# Side-chain changes in an antibody Fv against an XRE family regulator

The target was an XRE family transcriptional regulator from Cyanophyceae: MLMDVVRQIKVTIPDLSQKIKEAREKDGRSVQVLATSAGISTAYWYQIEQEKRQWISEETLRGIEQALGLDLGVRFDD

The starting binder was this antibody Fv: VH: QVQLVQSGAEVKKPGASVKVSCKASGYTFTDHEINWMRQAPGQGLEWMGWILTGFDITKYADKFQGRVTFTLDTSISTAYMELSRLRSDDTAVYYCARLDLGEHGEAYWGQGTLVTVSS VL: DVVMTQSPLSLPVTLGQPASISCRSSQSLLVNNRLNFLHWYLQKPGQSPQLLIYKASNRASGVPDRFSGSGSGTDFTLKISRVEAEDVGVYYCMQSYYEPLTFGQGTKLEIK

Let me begin with the site. Target Gly28, Arg29 and Ser30 formed a loop leading into a helix bearing Val31, Gln32, Val33, Thr36 and Ser37, and the light chain met this region. The heavy-chain CDR-H2 loop lay against a second patch, around target Tyr46, Gln50 and Lys52. Target Ser41 and Thr42 came between the two in sequence.

Every structure and outcome I describe was predicted by a model, and none was measured. Numbering runs sequentially along each chain, following no antibody scheme. Each variant was compared with its parent, the best design up to that point.

## Heavy-chain Trp50→Tyr and light-chain Tyr97→Asn

The predicted grip of this variant loosened sharply. In the parent, heavy-chain Trp50 rested on target Tyr46, while light-chain Tyr97 lay against target Arg29 and Val33 and hydrogen-bonded through its backbone to Ser30. The variant could not be placed reliably, so I can only infer that the smaller side chains left too little packing.

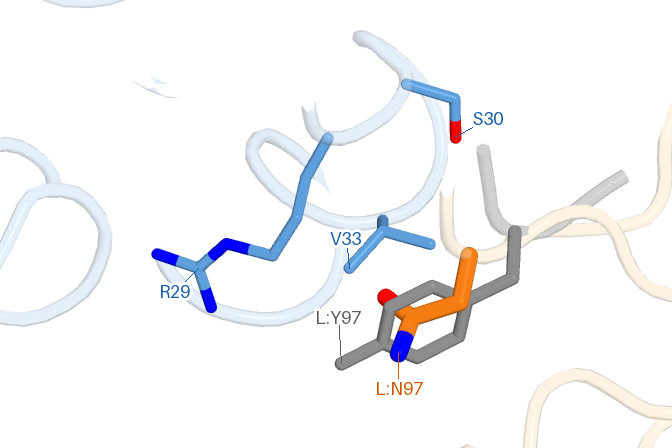
Light-chain Tyr97→Asn by target Arg29, Ser30 and Val33, with the old side chain gray, the new one orange and the target's residues blue. These views use one predicted model apiece and draw its polar contacts as dashes; the description keeps to bonds found in a majority of the models.

## Light-chain Phe37→Asn and Glu99→Tyr

With these changes introduced, predicted affinity rose, and the variant became the parent. Light-chain Asn37 gave up packing on target Gln32 but hydrogen-bonded to Thr36. Light-chain Tyr99 kept the glutamate's contact with target Ser30, adding packing on Arg29 and a hydrogen bond to the Val31 backbone. The heavy chain also traded aromatic packing for hydrogen bonds, and neither change can take sole credit.

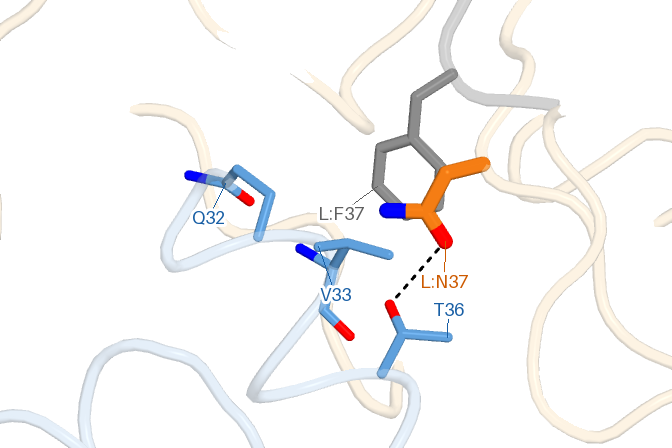
Light-chain Phe37→Asn beside target Gln32, Val33 and Thr36.

## Heavy-chain Gly102→Glu and light-chain Asn37→Phe

This variant probably bound more strongly, by the prediction, and both changes were carried forward. The pose shifted. Where the backbone of heavy-chain Gly102 had bonded to target Thr36, glutamate reached Gln32 and Thr42, hydrogen-bonding to the latter. Restored light-chain Phe37 again covered target Gln32, Val33 and Thr36. Heavy-chain Phe55 and Ile57 regained packing, perhaps outweighing the loss of the heavy chain's recently acquired hydrogen bonds.

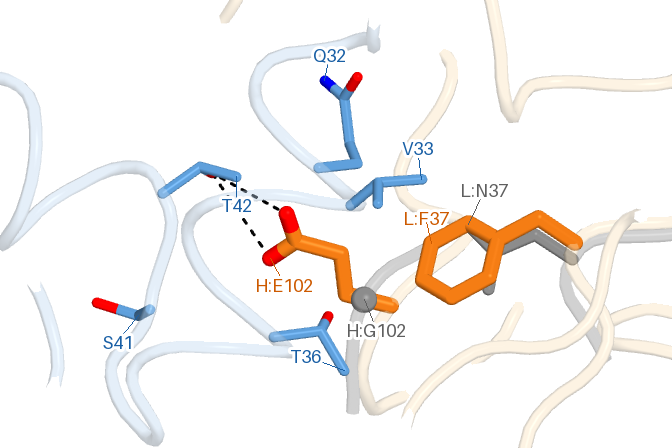
Heavy-chain Gly102→Glu and light-chain Asn37→Phe near target Gln32, Thr36 and Thr42, with the old binder laid onto the new pose.

## Light-chain Ser96→Thr and Tyr99→Trp

My reading of the prediction is that this pair greatly weakened binding, so the parent stayed. Light-chain Thr96 kept its backbone bond to target Ser30. Light-chain Trp99 touched target Val31 but lost the hydrogen bond to its backbone and the packing on Arg29. A larger ring may have been a poor substitute for tyrosine's hydroxyl-tipped one.

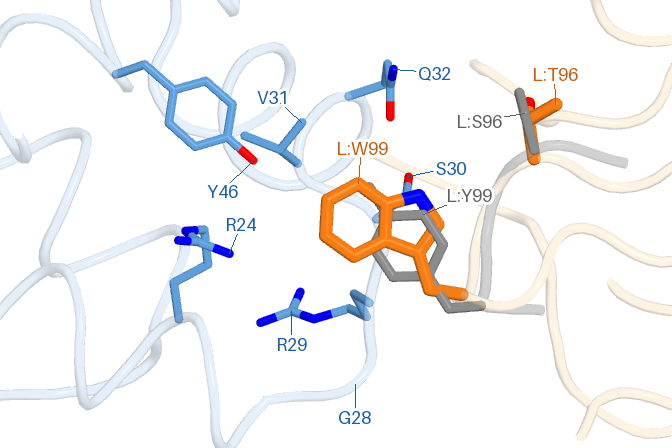
Light-chain Tyr99→Trp and Ser96→Thr along target Gly28 through Gln32.

## Light-chain Phe37→His and Tyr99→Arg

This pair was evaluated for its effect on binding, and the computed call was strongly unfavorable. No dependable pose emerged. The parent's rings had covered target Val33 and Arg29, among others. Histidine is more polar than phenylalanine, and an arginine beside target Arg29 may have been repelled.

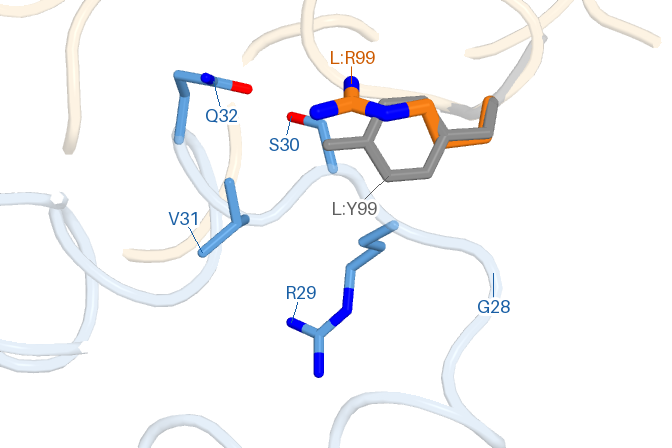
Light-chain Tyr99→Arg near target Gly28 through Gln32, with the variant laid onto the parent's pose.

## Light-chain Phe37→Ser and Tyr97→Gln

The modelled grip loosened greatly here. Light-chain Ser37 only grazed target Val33, where phenylalanine had spanned a helical turn. Light-chain Gln97 still met target Arg29 but lost Val33 and a bond to Ser30. Uncovering that hydrophobic valine was plausibly costly, and heavy-chain Phe55 also left its patch.

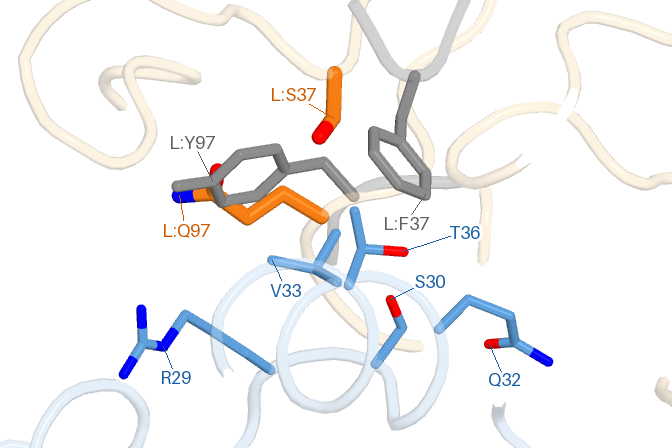
Light-chain Tyr97→Gln and Phe37→Ser around target Arg29, Val33 and Thr36.

## Heavy-chain Phe55→Asn and light-chain Tyr97→Met

With these two in place, computed affinity fell steeply. Heavy-chain Asn55 hydrogen-bonded to target Gln50, whereas the ring had spread across Tyr46, Gln50 and Lys52. Light-chain Met97 preserved tyrosine's packing partners but lost a bond to target Ser30. A new polar contact apparently could not repay the removal of both rings.

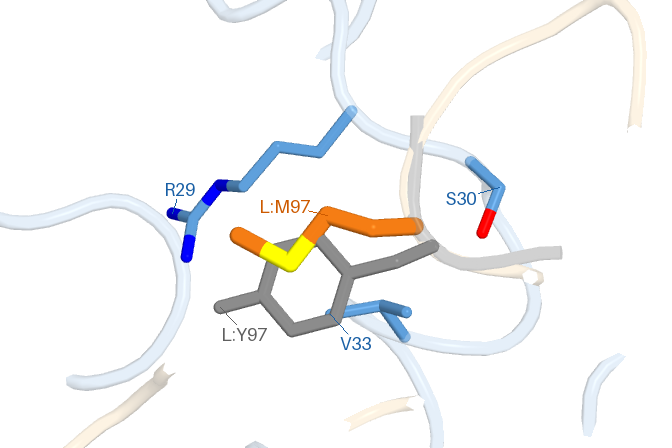
Light-chain Tyr97→Met with target Arg29, Ser30 and Val33.

## Light-chain Ser96→Leu and Tyr99→Glu

This variant was expected to bind far less strongly. Light-chain Leu96 added contact with target Gln32, but light-chain Glu99 lost the packing on target Arg29 and the bond to Val31. You might expect glutamate to pair with that arginine, yet no salt bridge appeared.

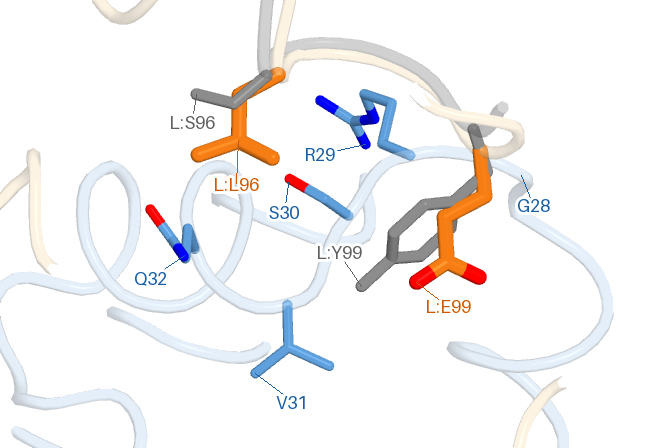
Light-chain Tyr99→Glu and Ser96→Leu beside target Gly28 through Gln32.

## Light-chain Phe37→Arg and Tyr99→Gly

My guess, following the model, is that these changes severely weakened binding. Without a trustworthy pose, I can reason only from the parent. Glycine removed the ring lying on target Arg29 and Ser30, and arginine would have brought a charge toward hydrophobic target Val33.

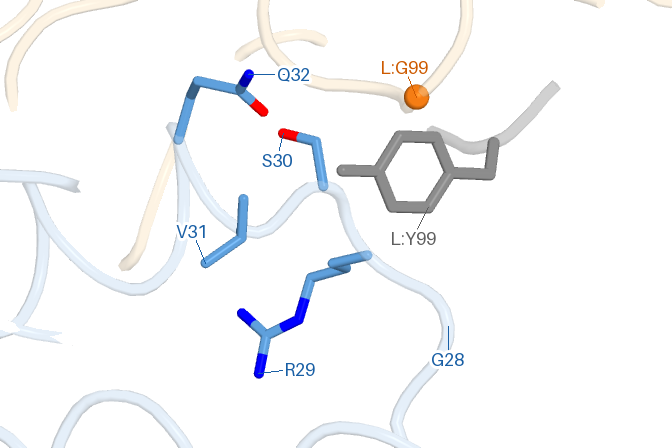
Light-chain Tyr99→Gly by target Gly28 through Gln32.

## Heavy-chain His32→Tyr and light-chain Phe37→Gln

The computed verdict on this pair was strongly unfavorable, and its placement was uncertain. Heavy-chain His32 had made no consistent target contact, whereas light-chain Phe37 had covered target Gln32, Val33 and Thr36. I suspect the lost phenylalanine, though an indirect effect of the new tyrosine remains possible.

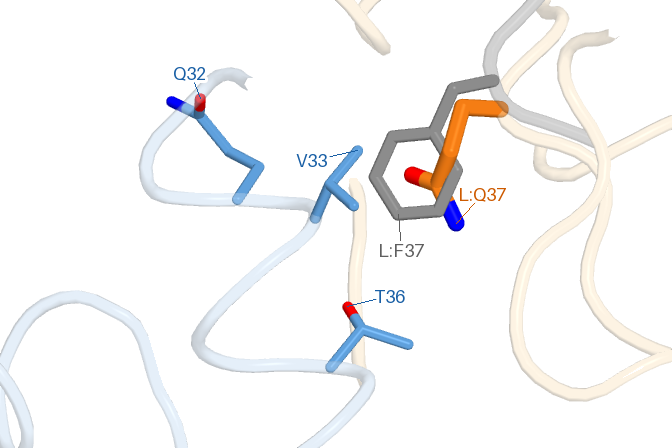
Light-chain Phe37→Gln with target Gln32, Val33 and Thr36.

## Heavy-chain Glu102→Asp

The predicted grip of the Glu102→Asp variant neither tightened nor loosened appreciably, and glutamate was retained. The shorter acid kept the hydrogen bond to target Thr42 while giving up packing on Gln32 and Thr42, which suggests that this packing contributed little.

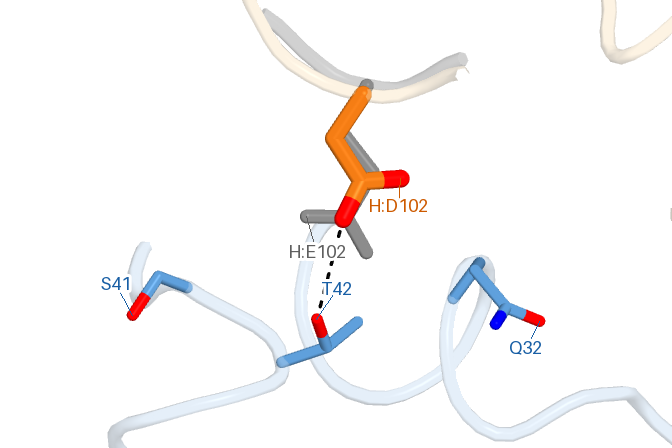
Heavy-chain Glu102→Asp near target Gln32, Ser41 and Thr42.

## Light-chain Asn32→Val

With Asn32→Val introduced, predicted affinity fell. The asparagine had only brushed target Thr36 and Ser37, and valine made no lasting contact. A polar amide may suit those hydroxyl-bearing neighbors better, but such faint contacts do not fully explain the result.

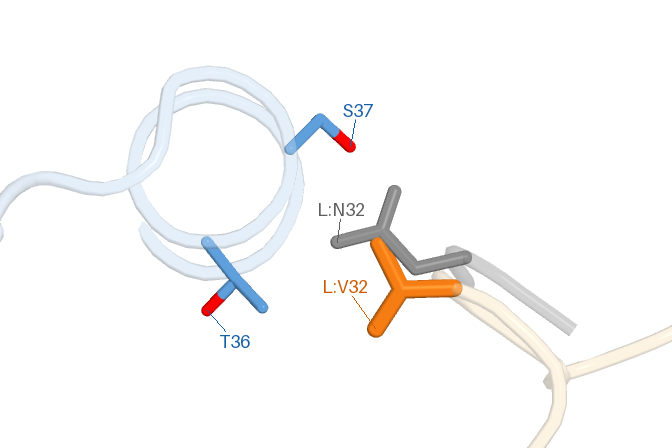
Light-chain Asn32→Val beside target Thr36 and Ser37.

## Heavy-chain Glu33→Arg and light-chain Val31→Glu

As modelled, this variant probably bound far less strongly, and it had no reliable pose. Heavy-chain Glu33 had hydrogen-bonded to target Gln32, and light-chain Val31 had sat against target Val33 and Ser37. Either reversing the first residue's charge or charging the second could have disrupted the fit.

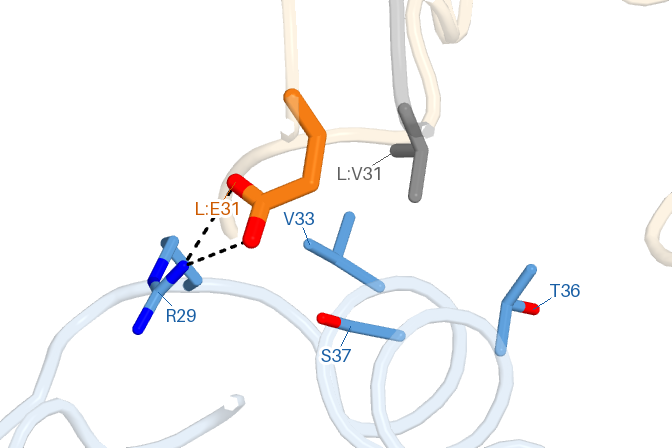
Light-chain Val31→Glu among target Arg29, Val33, Thr36 and Ser37.

## Light-chain Ser96→Leu and Tyr97→Thr

I take the prediction to mean that this pair weakened binding greatly. Light-chain Leu96 kept its backbone bond to target Ser30. Light-chain Thr97 still reached target Arg29 and Val33 but lost a bond to Ser30, and heavy-chain Glu102 let go of target Thr42. Threonine may have touched tyrosine's partners while covering much less of them.

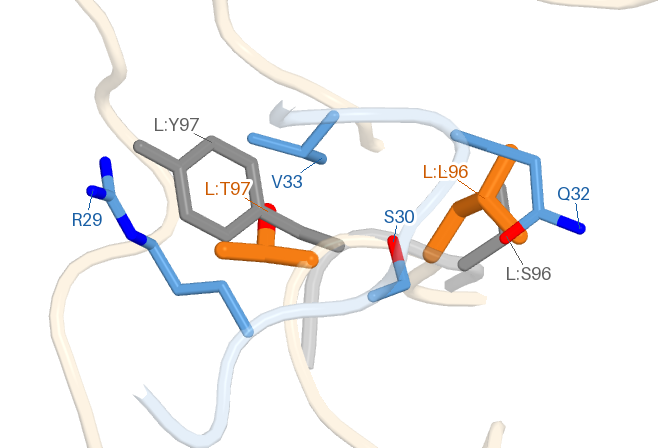
Light-chain Tyr97→Thr and Ser96→Leu with target Arg29, Ser30, Gln32 and Val33.

## Heavy-chain Phe55→Leu and Glu102→Ala

When this pair was evaluated, the computed call was roughly neutral, and the parent stayed. Heavy-chain Leu55 held target Tyr46 and Gln50 but not Lys52, while heavy-chain Ala102 held target Gln32 but not Thr42. Hydrophobic bulk may have sufficed at the first position, though new heavy-chain contacts with target Gln32 and Ser41 could have masked losses.

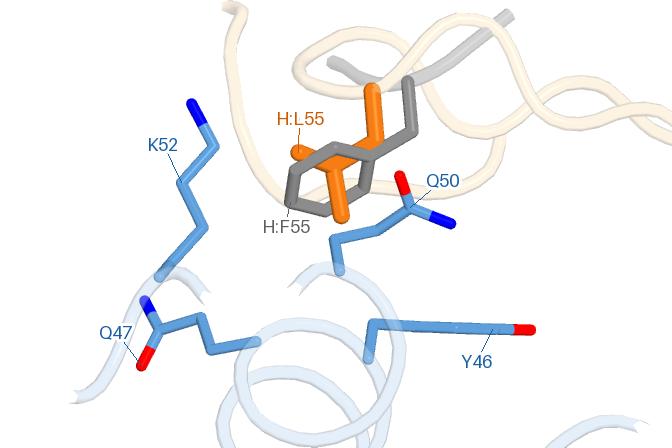
Heavy-chain Phe55→Leu by target Tyr46, Gln47, Gln50 and Lys52.

## Light-chain Ser96→Lys

The predicted grip of the Ser96→Lys variant tightened, making it the new parent. Lysine made the same backbone bond to target Ser30 as serine, so its own contacts do not explain the gain. The effect may have been indirect: heavy-chain Glu103 now met target Ser41 and bonded to both the backbone and side chain of Thr42. Meanwhile, heavy-chain Glu102 released that threonine, and heavy-chain Phe55 left target Tyr46.

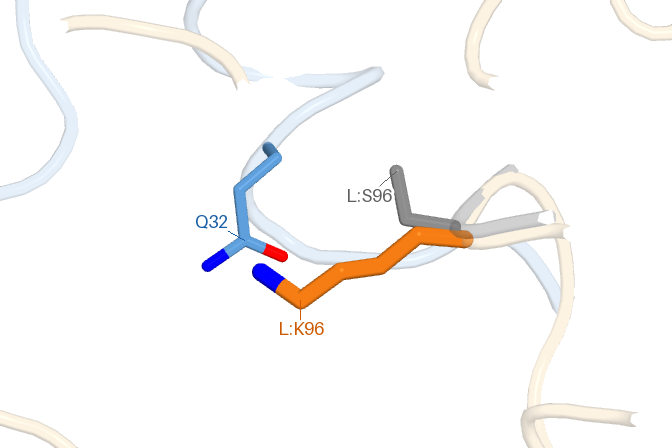
Light-chain Ser96→Lys next to target Gln32.

## Heavy-chain Glu103→Tyr and light-chain Tyr98→His

With these changes added, modelled affinity dropped sharply. Light-chain His98 retained target Arg29 and gained contacts with Gly28. Heavy-chain Tyr103 stayed against target Ser41 but exchanged the Thr42 hydrogen bonds for a bond to the Ile40 backbone. A carboxylate may have suited that threonine better, although the pair does not isolate the cause.

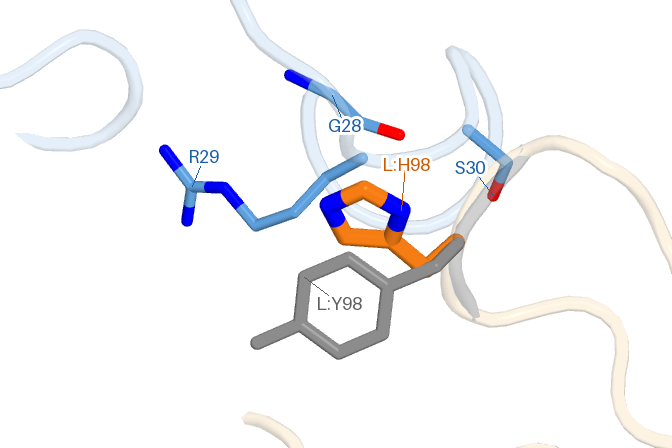
Light-chain Tyr98→His beside target Gly28, Arg29 and Ser30.

## Light-chain Val31→Pro and Tyr99→Ala

This variant was predicted to bind much less strongly. Light-chain Pro31 lost valine's contacts with target Val33 and Thr36, and light-chain Ala99 kept only the backbone bond to target Gly28. The pose shifted, with heavy-chain Leu52 moving off target Tyr46, which suggests that these light-chain side chains had helped position the whole Fv.

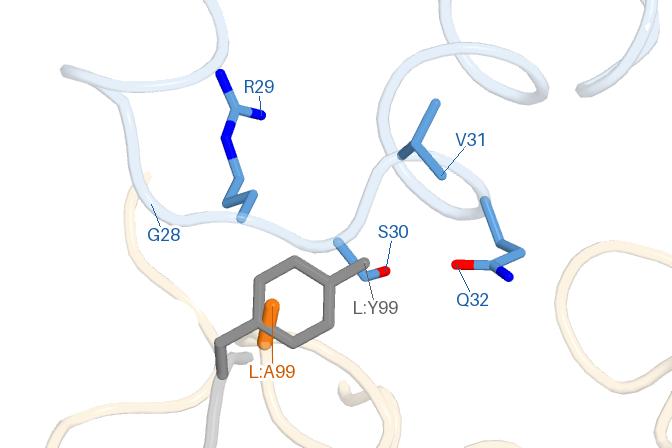
Light-chain Tyr99→Ala along target Gly28 through Gln32.

## Heavy-chain Gly102→Glu with light-chain Ser96→Lys and Glu99→Tyr

The best design overall carried these three changes and was predicted to bind far better than the start: VH: QVQLVQSGAEVKKPGASVKVSCKASGYTFTDHEINWMRQAPGQGLEWMGWILTGFDITKYADKFQGRVTFTLDTSISTAYMELSRLRSDDTAVYYCARLDLEEHGEAYWGQGTLVTVSS VL: DVVMTQSPLSLPVTLGQPASISCRSSQSLLVNNRLNFLHWYLQKPGQSPQLLIYKASNRASGVPDRFSGSGSGTDFTLKISRVEAEDVGVYYCMQKYYYPLTFGQGTKLEIK

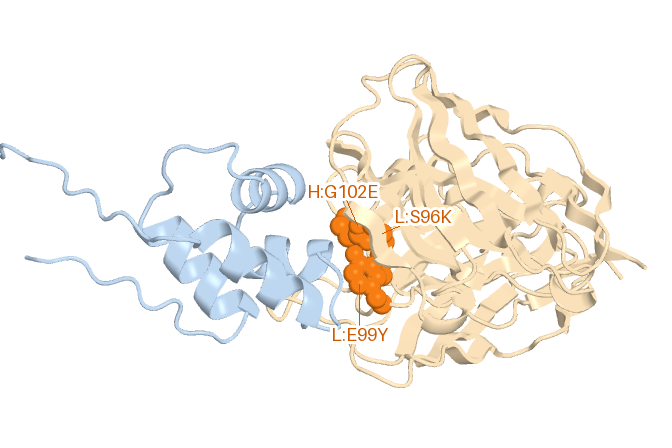
The whole final complex, with the target pale blue, the binder pale orange and the side chains that differ from the start as orange spheres.

So what did this target want? At its Gly28–Val31 stretch, the predictions favored tyrosines at light-chain 97 and 99, which combined ring packing on target Arg29 with hydrogen bonds to the target backbone. Light-chain Tyr98 packed alongside, and lysine was preferred to serine at light-chain 96. Over target Val33 and Thr36, they favored hydrophobic light-chain Val31 and Phe37, with polar light-chain Asn32 at the edge.

On the heavy chain, they favored hydrophobic side chains at 50, 52, 55 and 57 against the target's Tyr46–Lys52 patch. Heavy-chain Glu33 supplied hydrogen bonds to target Gln32 and Tyr46, and heavy-chain Glu103 to target Thr42. Heavy-chain 102 was more forgiving, accepting aspartate, or alanine alongside heavy-chain Leu55.

Most changes came in pairs, so individual preferences remain inferences, and light-chain Asn37 did appear in an improved variant. Still, the predictions argued against replacing the light-chain tyrosines at the interface, putting charges beside target Val33, and generally trading broad packing for small polar side chains.